The target is a DUF4287 domain-containing protein from Chloroflexota.

Target sequence: MSEHNALIESNTGKSIQEWYHILDTCNVRLRNPDAIVDYLLDEYQLDMNCAILIATGYNVVRRHDFTDDD

Starting antibody Fv, with VH and VL each numbered sequentially: VH: EVQLQQSGPELVKPGASVKMSCKASGYTFTDYVMHWNKQSHGKSLEWIGYIVPFDDFTGYNHKFKGKATLTVDKSSSTAYMDVRTLTSEDSAVYYCGRMETGGMEYWGQGTTLTVSS VL: DVLMTQTPLSLPVSLGDQASISCRSSQTLLTGSGTNYLEWYLQKPGQSPKLLIYKGSNRASGVPDRFSGSGSGTDFTLKISRVEAEDLGVYYCFQVRNYPKTFGGGTKLEIK

Modelled complex:
């Protein structure tokens, strides 16, 4: 877990929590990890590995936090 | 050193299933996405999909949904691909590849699957 | 699905020649952030593919500087300034911008 977050921070310059905050506050509705990856690639020059890790991690964390339709 | 060691060749009958493996070493398994690719004899490569070992999330090429299933065992640092309802069209070499900062820098040696009646 | 078209299908060369391989995509691979998500791979006979170029023009670690990638959007080129025997094999382009990710059909680099 901590090594996963450290990889993202070292490769992107932002912590995983900073990335989640960016995704929480973006103006685009991000309904699934593919849409999140597309957003990240369009807005930031991320490596594909990091974009996927951020997107799927966010989906897991926020699926628990945003269960209003479940 | 990063290594991806794939399981040996398979000769199977149509209608059966096969599960092949890709054992990773030399890195933290859960830090990197694992991709799978198919190469039919004498043809180009096809991207099958990926699995994120950290959270088990999978993304599939729509052509392989229902045909291939990707899983991981974190305790053994091993990725698996199960291919079901085999036909001769599934005969190919299958590669695992680890996504890096810029593409798949590390590939397994390939698993040859032959489906024959 | 994004169609990736490589030309030529086969490229015979003499050692020491320059070689040029084209890859055209049916959709743009350029993102709003200014990155082209296009990769080049070499597959030698009996071997796994090896990454040469990522993000359109960046050489992967250990790839000689005689390999260069160029182009943007839908048109990409891989150039080899001085072909060596170890460069022979099949070259594939691969787009990772759009789902599903798709390979080109391959270009075989071979000796005349």
């Amino acid at each position: 877990m901590s090594e996963h977050n450290a990889l993202i921070e070292s490769n992107t310059g932002k912590s995983i929590q900073e990335w989640y905050h960016i995704l929480d506050t973006c103006n685009v509705r991000l309904r699934n990890p593919d849409a999140i990856v597309d957003y990240l690639l369009d807005e930031y020059q991320l490596d594909m590995n990091c974009a996927i890790l951020i997107a799927t991690g966010y989906n897991v964390v926020r699926r628990h936090d945003f269960t209003d339709d479940d | 050193e990063v290594q991806l060691q794939q399981s040996g060749p398979e000769l199977v009958k149509p209608g059966a299933s096969v599960k092949m493996s890709c054992k990773a070493s030399g890195y933290t398994f859960t830090d990197y996405v694992m991709h799978w690719n198919k190469q039919s004899h004498g043809k180009s490569l096809e991207w099958i999909g990926y699995i994120v070992p950290f959270d088990d999330f999978t993304g599939y090429n729509h052509k392989f949904k229902g045909k291939a299933t990707l899983t991981v065992d974190k305790s053994s640092s091993t990725a698996y691909m199960d291919v079901r309802t085999l036909t001769s069209e599934d005969s190919a070499v299958y590669y695992c590849g680890r996504m890096e900062t810029g593409g798949m820098e590390y590939w397994g040696q390939g698993t040859t699957l032959t489906v024959s009646s | 699905d994004v169609l990736m078209t490589q030309t030529p299908l086969s490229l015979p060369v003499s050692l020491g020649d320059q070689a040029s391989i084209s890859c055209r995509s049916s959709q743009t691979l350029l993102t709003g952030s200014g990155t082209n998500y296009l990769e080049w791979y070499l597959q030698k006979p009996g071997q796994s593919p090896k990454l040469l170029i990522y993000k359109g023009s960046n050489r992967a670690s250990g790839v000689p500087d005689r390999f260069s990638g160029s182009g943007s959007g839908t048109d990409f080129t891989l150039k080899i300034s001085r072909v060596e025997a170890e460069d022979l094999g099949v070259y594939y382009c691969f787009q990772v911008r759009n789902y599903p990710k798709t390979f080109g059909g391959g270009t075989k680099l071979e000796i005349k």

Every structure and effect on binding described here is a computational prediction, not a measurement.

The first round puts asparagine in place of VH Phe54, glutamine in place of VH Met99 and arginine in place of VL Gly32. Computed against the starting design, the change is positive for binding. Arg32 keeps the backbone hydrogen bond to target Asp42, packs against that residue and adds a salt bridge to Glu43, a natural pairing on an acidic patch. Asn54 retains target His4 but gives up Met1, while Gln99 lies against target Met48 and Asn49 as methionine did. The gain belongs to the set, which becomes the reference, the best design so far.

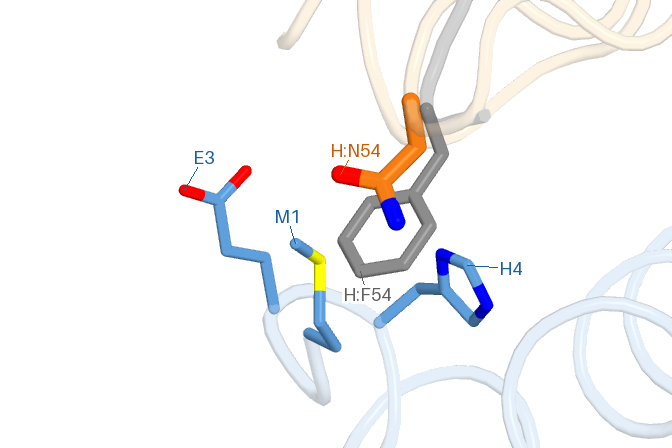
Asparagine in place of VH Phe54 near target Met1, Glu3 and His4, with the old side chain gray, the new one orange and target residues blue. Throughout, dashed lines are the polar contacts of just the one model drawn; only those that persist from model to model count as bonds in the text.

Next, VL takes asparagine in place of both Arg32 and Tyr37, and valine in place of Arg97. This variant is predicted to bind far less strongly than the reference, and has no reliable pose. In the reference, Arg32 pairs with target Glu43, Arg97 pairs with Asp38 and Asp42, and Tyr37 rests on Leu41 while hydrogen bonding to the Leu46 backbone. Withdrawing so much positive charge from an acidic surface is a plausible cause.

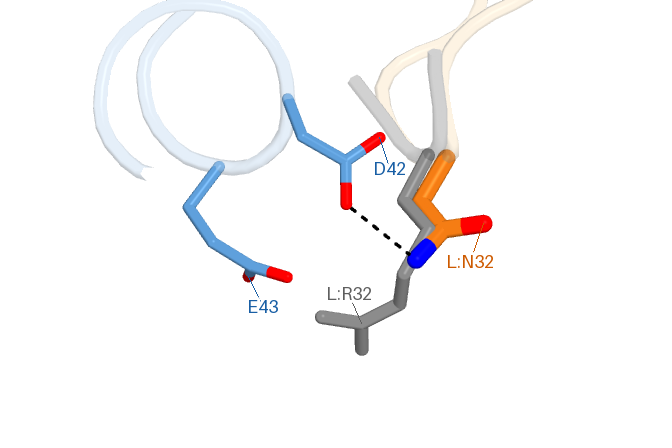
Asparagine in place of VL Arg32, with target Asp42 and Glu43.

Introduce serine in place of VH Thr30, phenylalanine in place of VL Val96 and glutamine in place of VL Arg97, and predicted binding declines steeply, with no trustworthy placement. Thr30 only grazes the target, but Val96 sits against target Met48, where a ring may not fit. Neutral glutamine also cannot reproduce the salt bridges of Arg97, whose removal this round shares with the last.

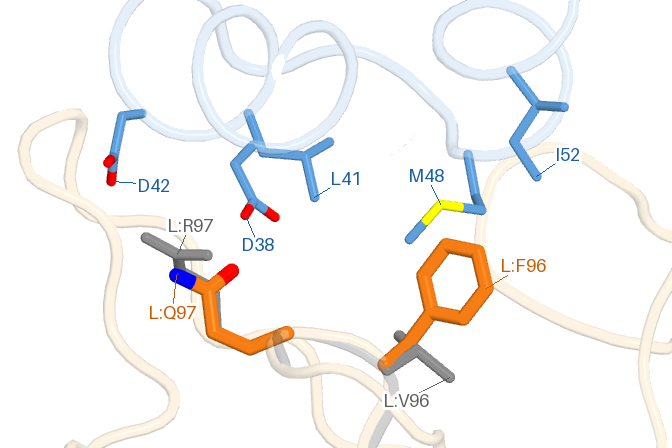
Glutamine in place of VL Arg97 and phenylalanine in place of VL Val96, laid onto the earlier pose, with target Asp38, Leu41, Asp42, Met48 and Ile52.

The fourth round gives VH aspartate in place of Tyr32, phenylalanine in place of Val33 and leucine in place of Phe57. The computed effect is strongly negative, and the pose is uncertain. Val33 packs on target Ile52 while its backbone hydrogen bonds to Asn49, so a bulky ring could force the partners apart. The variant also gives up the Phe57 ring on target Pro33 and Thr56, and puts a charge where Tyr32 brushes hydrophobic target Leu7.

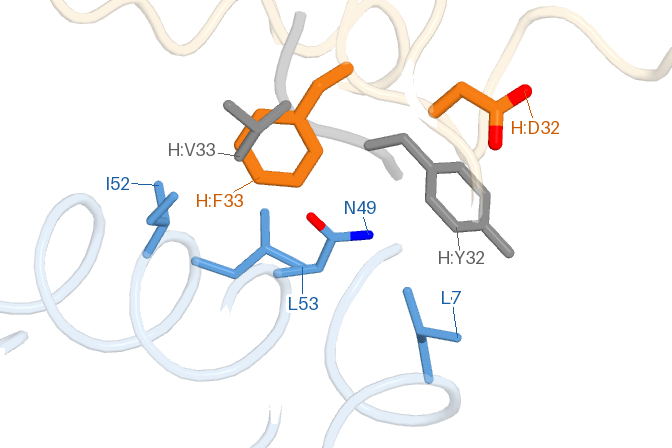
Phenylalanine in place of VH Val33 and aspartate in place of VH Tyr32, with target Leu7, Asn49, Ile52 and Leu53.

With leucine in place of VH Asp55 and phenylalanine in place of VL Tyr37, the variant is predicted to bind more strongly than the reference. Asp55 hydrogen bonds to target Thr56 and touches Val60, whereas leucine packs on His4 and Thr56. Phe37 loses the hydrogen bond to the target Leu46 backbone but reaches Met48 as well as Leu41. Elsewhere, VH Thr30 and Asn54 gain hydrogen bonds to target His4 and Glu3. Nonpolar packing and these adjustments apparently outweigh the bonds surrendered, and both substitutions enter the reference.

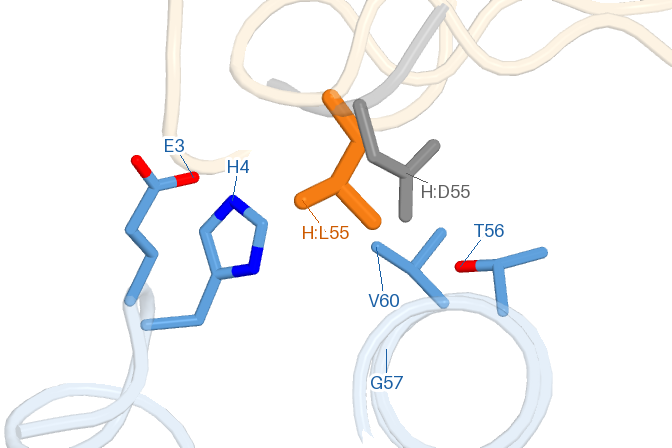
Leucine in place of VH Asp55, with target Glu3, His4, Thr56, Gly57 and Val60.

Put methionine in place of VH Val33, isoleucine in place of VH Gln99 and histidine in place of VL Tyr99, and the result is a large predicted decline, without a dependable pose. Methionine is longer than the valine beside target Ile52, and isoleucine branches near the backbone where unbranched glutamine lies along target Met48 and Asn49. Either might crowd this helix. The change at Tyr99, which touches target Asp34, cannot be judged separately.

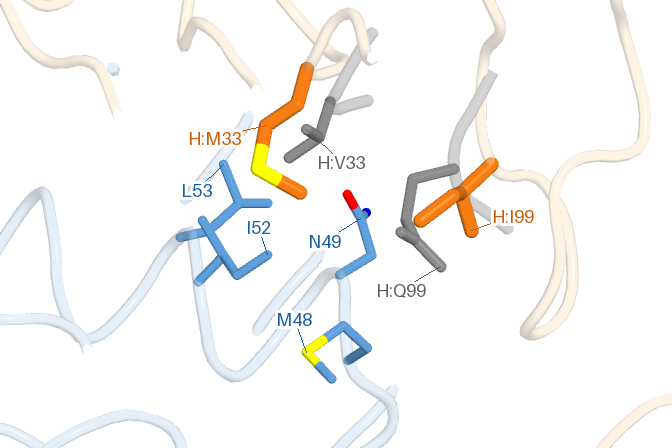
Methionine in place of VH Val33 and isoleucine in place of VH Gln99, with target Met48, Asn49, Ile52 and Leu53.

The seventh round combines asparagine in place of VH Tyr32, leucine in place of VH Val33 and proline in place of VL Ser33. The computed outcome is strongly negative for binding. Ser33 hydrogen bonds to target Leu41, Asp42 and Gln45, whereas proline, with neither a hydroxyl nor a backbone NH, only skims Tyr44 and Gln45. Leu33 still touches target Ile52, but its backbone bond to Asn49 disappears, as does that of VH Asp31. Asn32 makes no lasting contact. Both chains thus seem to lose their anchoring.

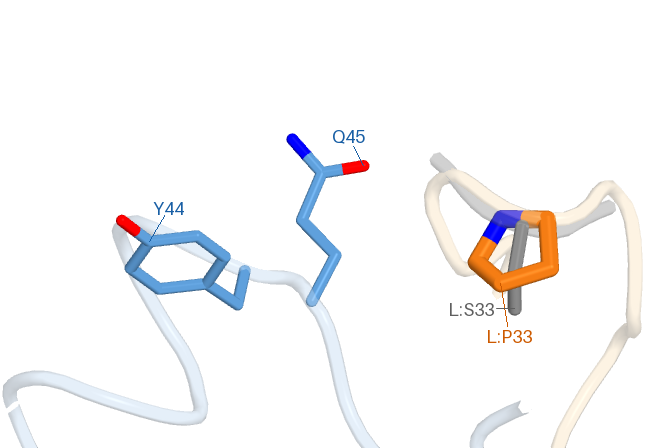
Proline in place of VL Ser33, with the old binder laid onto the new pose, beside target Tyr44 and Gln45.

The next variant carries serine in place of VH Asp31, glutamate in place of VL Phe37 and serine in place of VL Tyr99. It is expected to bind more strongly than the reference. Ser31 keeps the backbone bond to target Asn49 and adds hydrogen bonds to the backbone of Glu3 and His4. A small neutral hydroxyl probably suits this spot better than a carboxylate near acidic Glu3. VH Tyr32 and Val33 also settle onto target Leu7 and Leu53, although some hydrogen bonds elsewhere lapse. Glu37 retains target Leu41 but not Met48, and Ser99 scarcely reaches target Asp34. All three substitutions are carried forward.

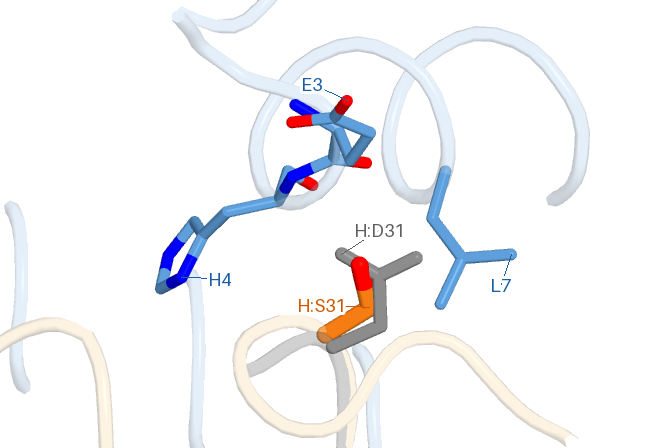
Serine in place of VH Asp31, with target Glu3, His4 and Leu7.

Introduce arginine in place of VH Thr28, leucine in place of VH Tyr50 and leucine in place of VL Gly34, and modelled binding declines. Tyr50 covers target Ile52 and Thr56, while the shorter leucine hardly reaches Ile52, a likely source of the loss. Arg28 forms no salt bridge with target Glu3 and touches it less than threonine does. Leu34 finds no stable partner.

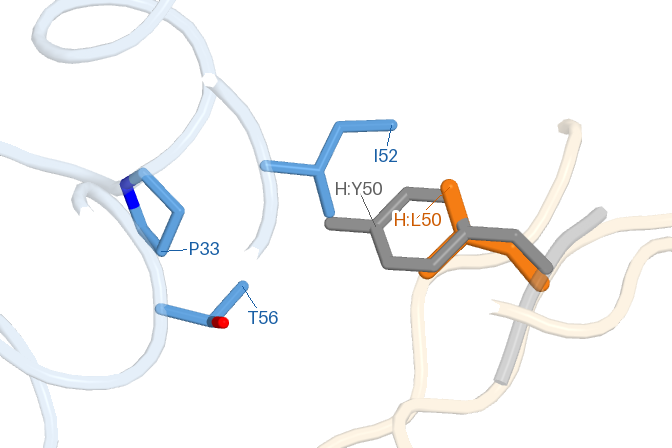
Leucine in place of VH Tyr50, with target Pro33, Ile52 and Thr56.

The tenth round pairs methionine in place of VH Val33 and isoleucine in place of VH Gln99 with asparagine in place of VL Lys55. The computed effect is strongly negative, with no convincing pose. Lys55 only brushes target Leu46 in the reference. Since the same VH pair accompanies the decline in the sixth round, suspicion falls on crowding around target Met48, Asn49 and Ile52, though neither substitution is tested alone.

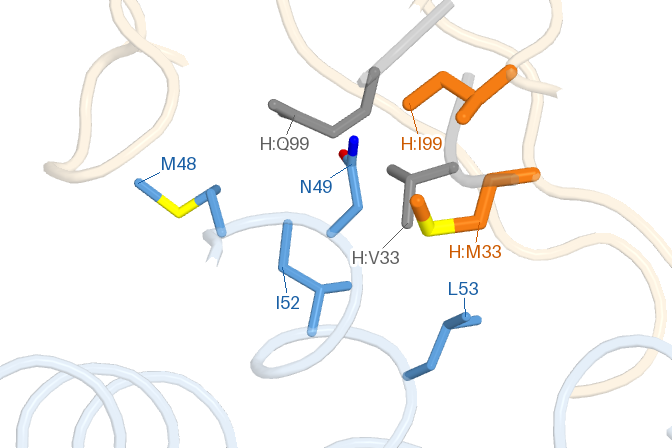
Methionine in place of VH Val33 and isoleucine in place of VH Gln99, beside target Met48, Asn49, Ile52 and Leu53.

With aspartate in place of VH Thr101 and glycine in place of VL Ser99, the variant is predicted to bind about as strongly as the reference, which is retained. Asp101 still packs on target Asp47 and gains a backbone hydrogen bond with Met48, perhaps offsetting the repulsion between the aspartates. Glycine sacrifices only a faint contact with target Asp34.

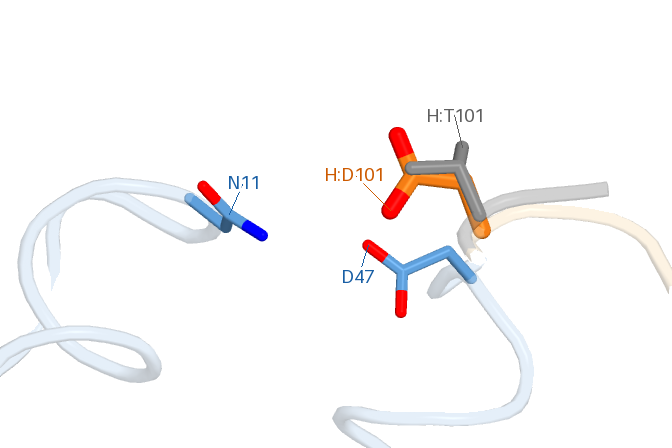
Aspartate in place of VH Thr101, with target Asn11 and Asp47.

Put asparagine in place of VH Tyr32 and tryptophan in place of VL Thr31, and predicted binding falls. Asn32 touches target Asn49 instead of Leu7, and Trp31 lies on target Asp42 instead of Leu41, so both abandon hydrophobic partners. The large indole may also disturb its own loop, since VL Ser33 loses its hydrogen bond to the target Leu41 backbone.

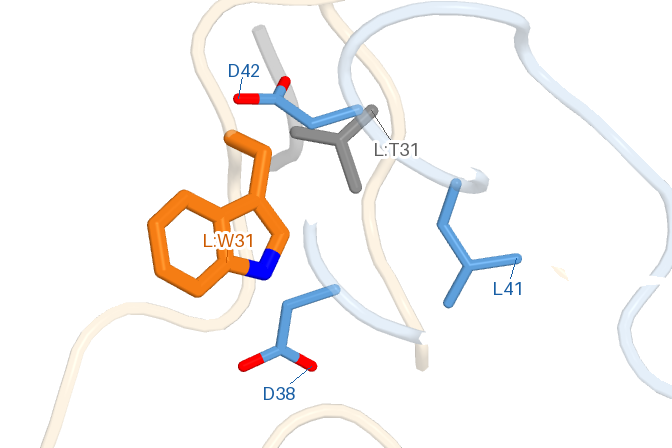
Tryptophan in place of VL Thr31, with target Asp38, Leu41 and Asp42.

The thirteenth round has asparagine in place of VH Tyr32, lysine in place of VL Arg32 and leucine in place of VL Glu37. Computed against the reference, it is negative for binding. Lysine preserves arginine's contacts, including the salt bridge to target Glu43, and Leu37 still rests on target Leu41. Asn32, however, leaves target Leu7, and neighboring VH Val33 loses Leu53. The missing tyrosine ring is therefore the likeliest explanation.

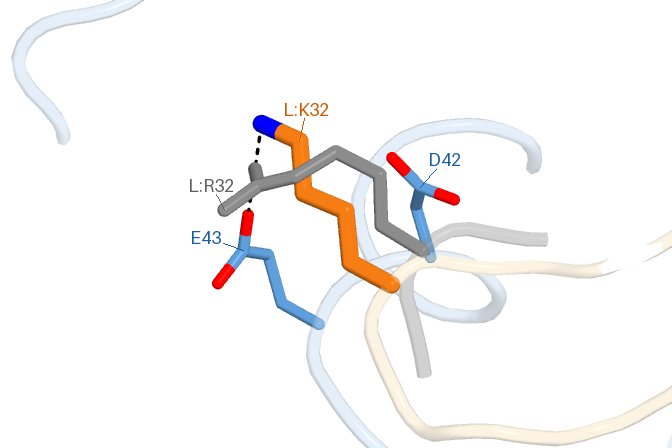
Lysine in place of VL Arg32, with target Asp42 and Glu43.

When VL carries aspartate in place of Thr31 and glycine in place of Arg32, it is expected to support binding about as well as the reference, which stays. Asp31 leaves target Leu41 and approaches the like charge of Asp42. Gly32 keeps the backbone bond to Asp42 but forfeits the salt bridge to Glu43. The contacts do not explain this tolerance, but the result suggests that this bridge is dispensable here.

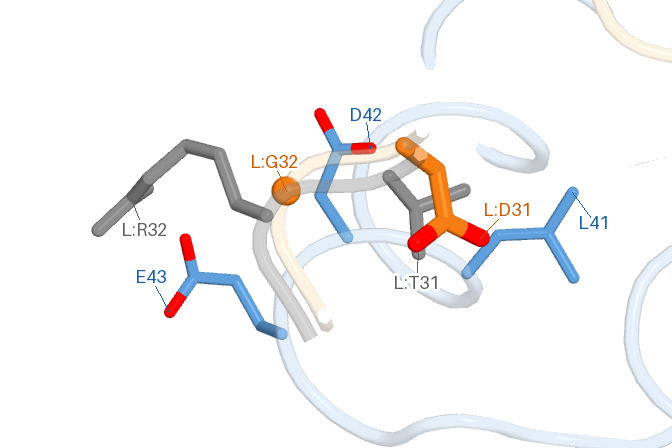
Glycine in place of VL Arg32 and aspartate in place of VL Thr31, with target Leu41, Asp42 and Glu43.

Introduce lysine in place of VH Thr101 and asparagine in place of both VL Ser33 and VL Thr35, and predicted binding shows essentially no shift. Lys101 packs on target Asp47 without forming a salt bridge. Asn33 keeps the backbone bonds to target Asp42 and Gln45, trading the bond to Leu41 for others to Tyr44 and Gln45. Asn35 hydrogen bonds to target Gln45 where threonine packed. These exchanges appear roughly even, and none is adopted.

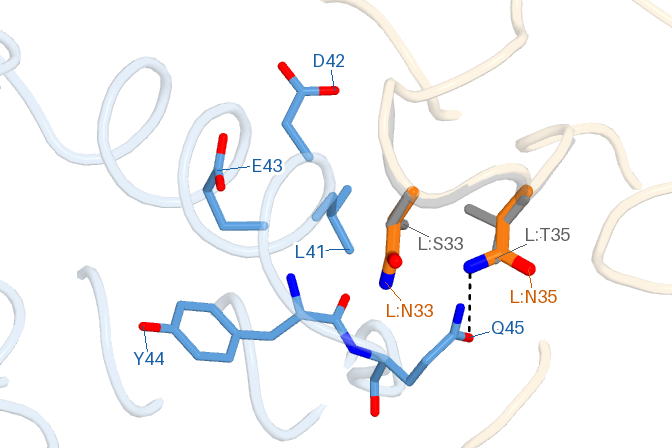
Asparagine in place of VL Ser33 and VL Thr35, with target Leu41, Asp42, Glu43, Tyr44 and Gln45.

The best design comes from the eighth round, with a confidently modelled interface and far better predicted binding than the start. It differs by Ser31, Asn54, Leu55 and Gln99 in VH, and Arg32, Glu37 and Ser99 in VL.

Final sequence: VH: EVQLQQSGPELVKPGASVKMSCKASGYTFTSYVMHWNKQSHGKSLEWIGYIVPNLDFTGYNHKFKGKATLTVDKSSSTAYMDVRTLTSEDSAVYYCGRQETGGMEYWGQGTTLTVSS VL: DVLMTQTPLSLPVSLGDQASISCRSSQTLLTRSGTNELEWYLQKPGQSPKLLIYKGSNRASGVPDRFSGSGSGTDFTLKISRVEAEDLGVYYCFQVRNSPKTFGGGTKLEIK

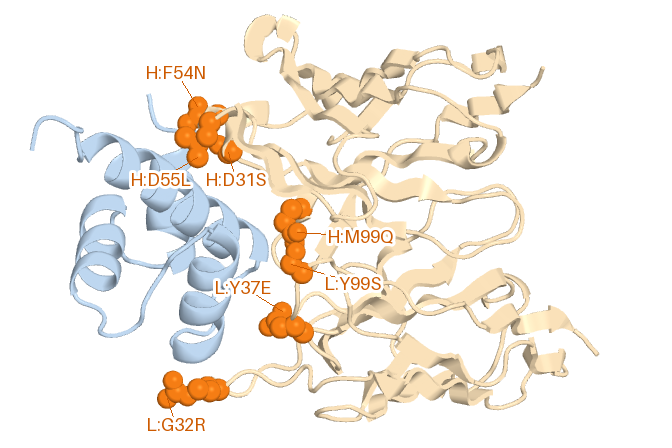
The final complex, with the target pale blue, the binder pale orange and side chains that differ from the start as orange spheres.

Against the target helix running from Met48 to Val60, the predictions favor a compact valine at VH 33, an unbranched side chain at VH 99, valine at VL 96, and aromatic rings at VH 50 and 57. Near target Glu3, His4 and Leu7, they favor neutral residues in VH: serine at 31, tyrosine at 32, asparagine at 54 and leucine at 55. Across target Asp38 to Gln45, they favor arginine at VL 97 for salt bridges and a small polar residue at VL 33 for hydrogen bonds. VH 101 and VL 32, 37 and 99 appear more permissive.

Because the substitutions come in groups, each preference is an inference. On that basis, the predictions argue against enlarging VH Val33, replacing VH Tyr32 or Tyr50 with smaller residues, neutralizing VL Arg97, and placing tryptophan at VL 31 or proline at VL 33.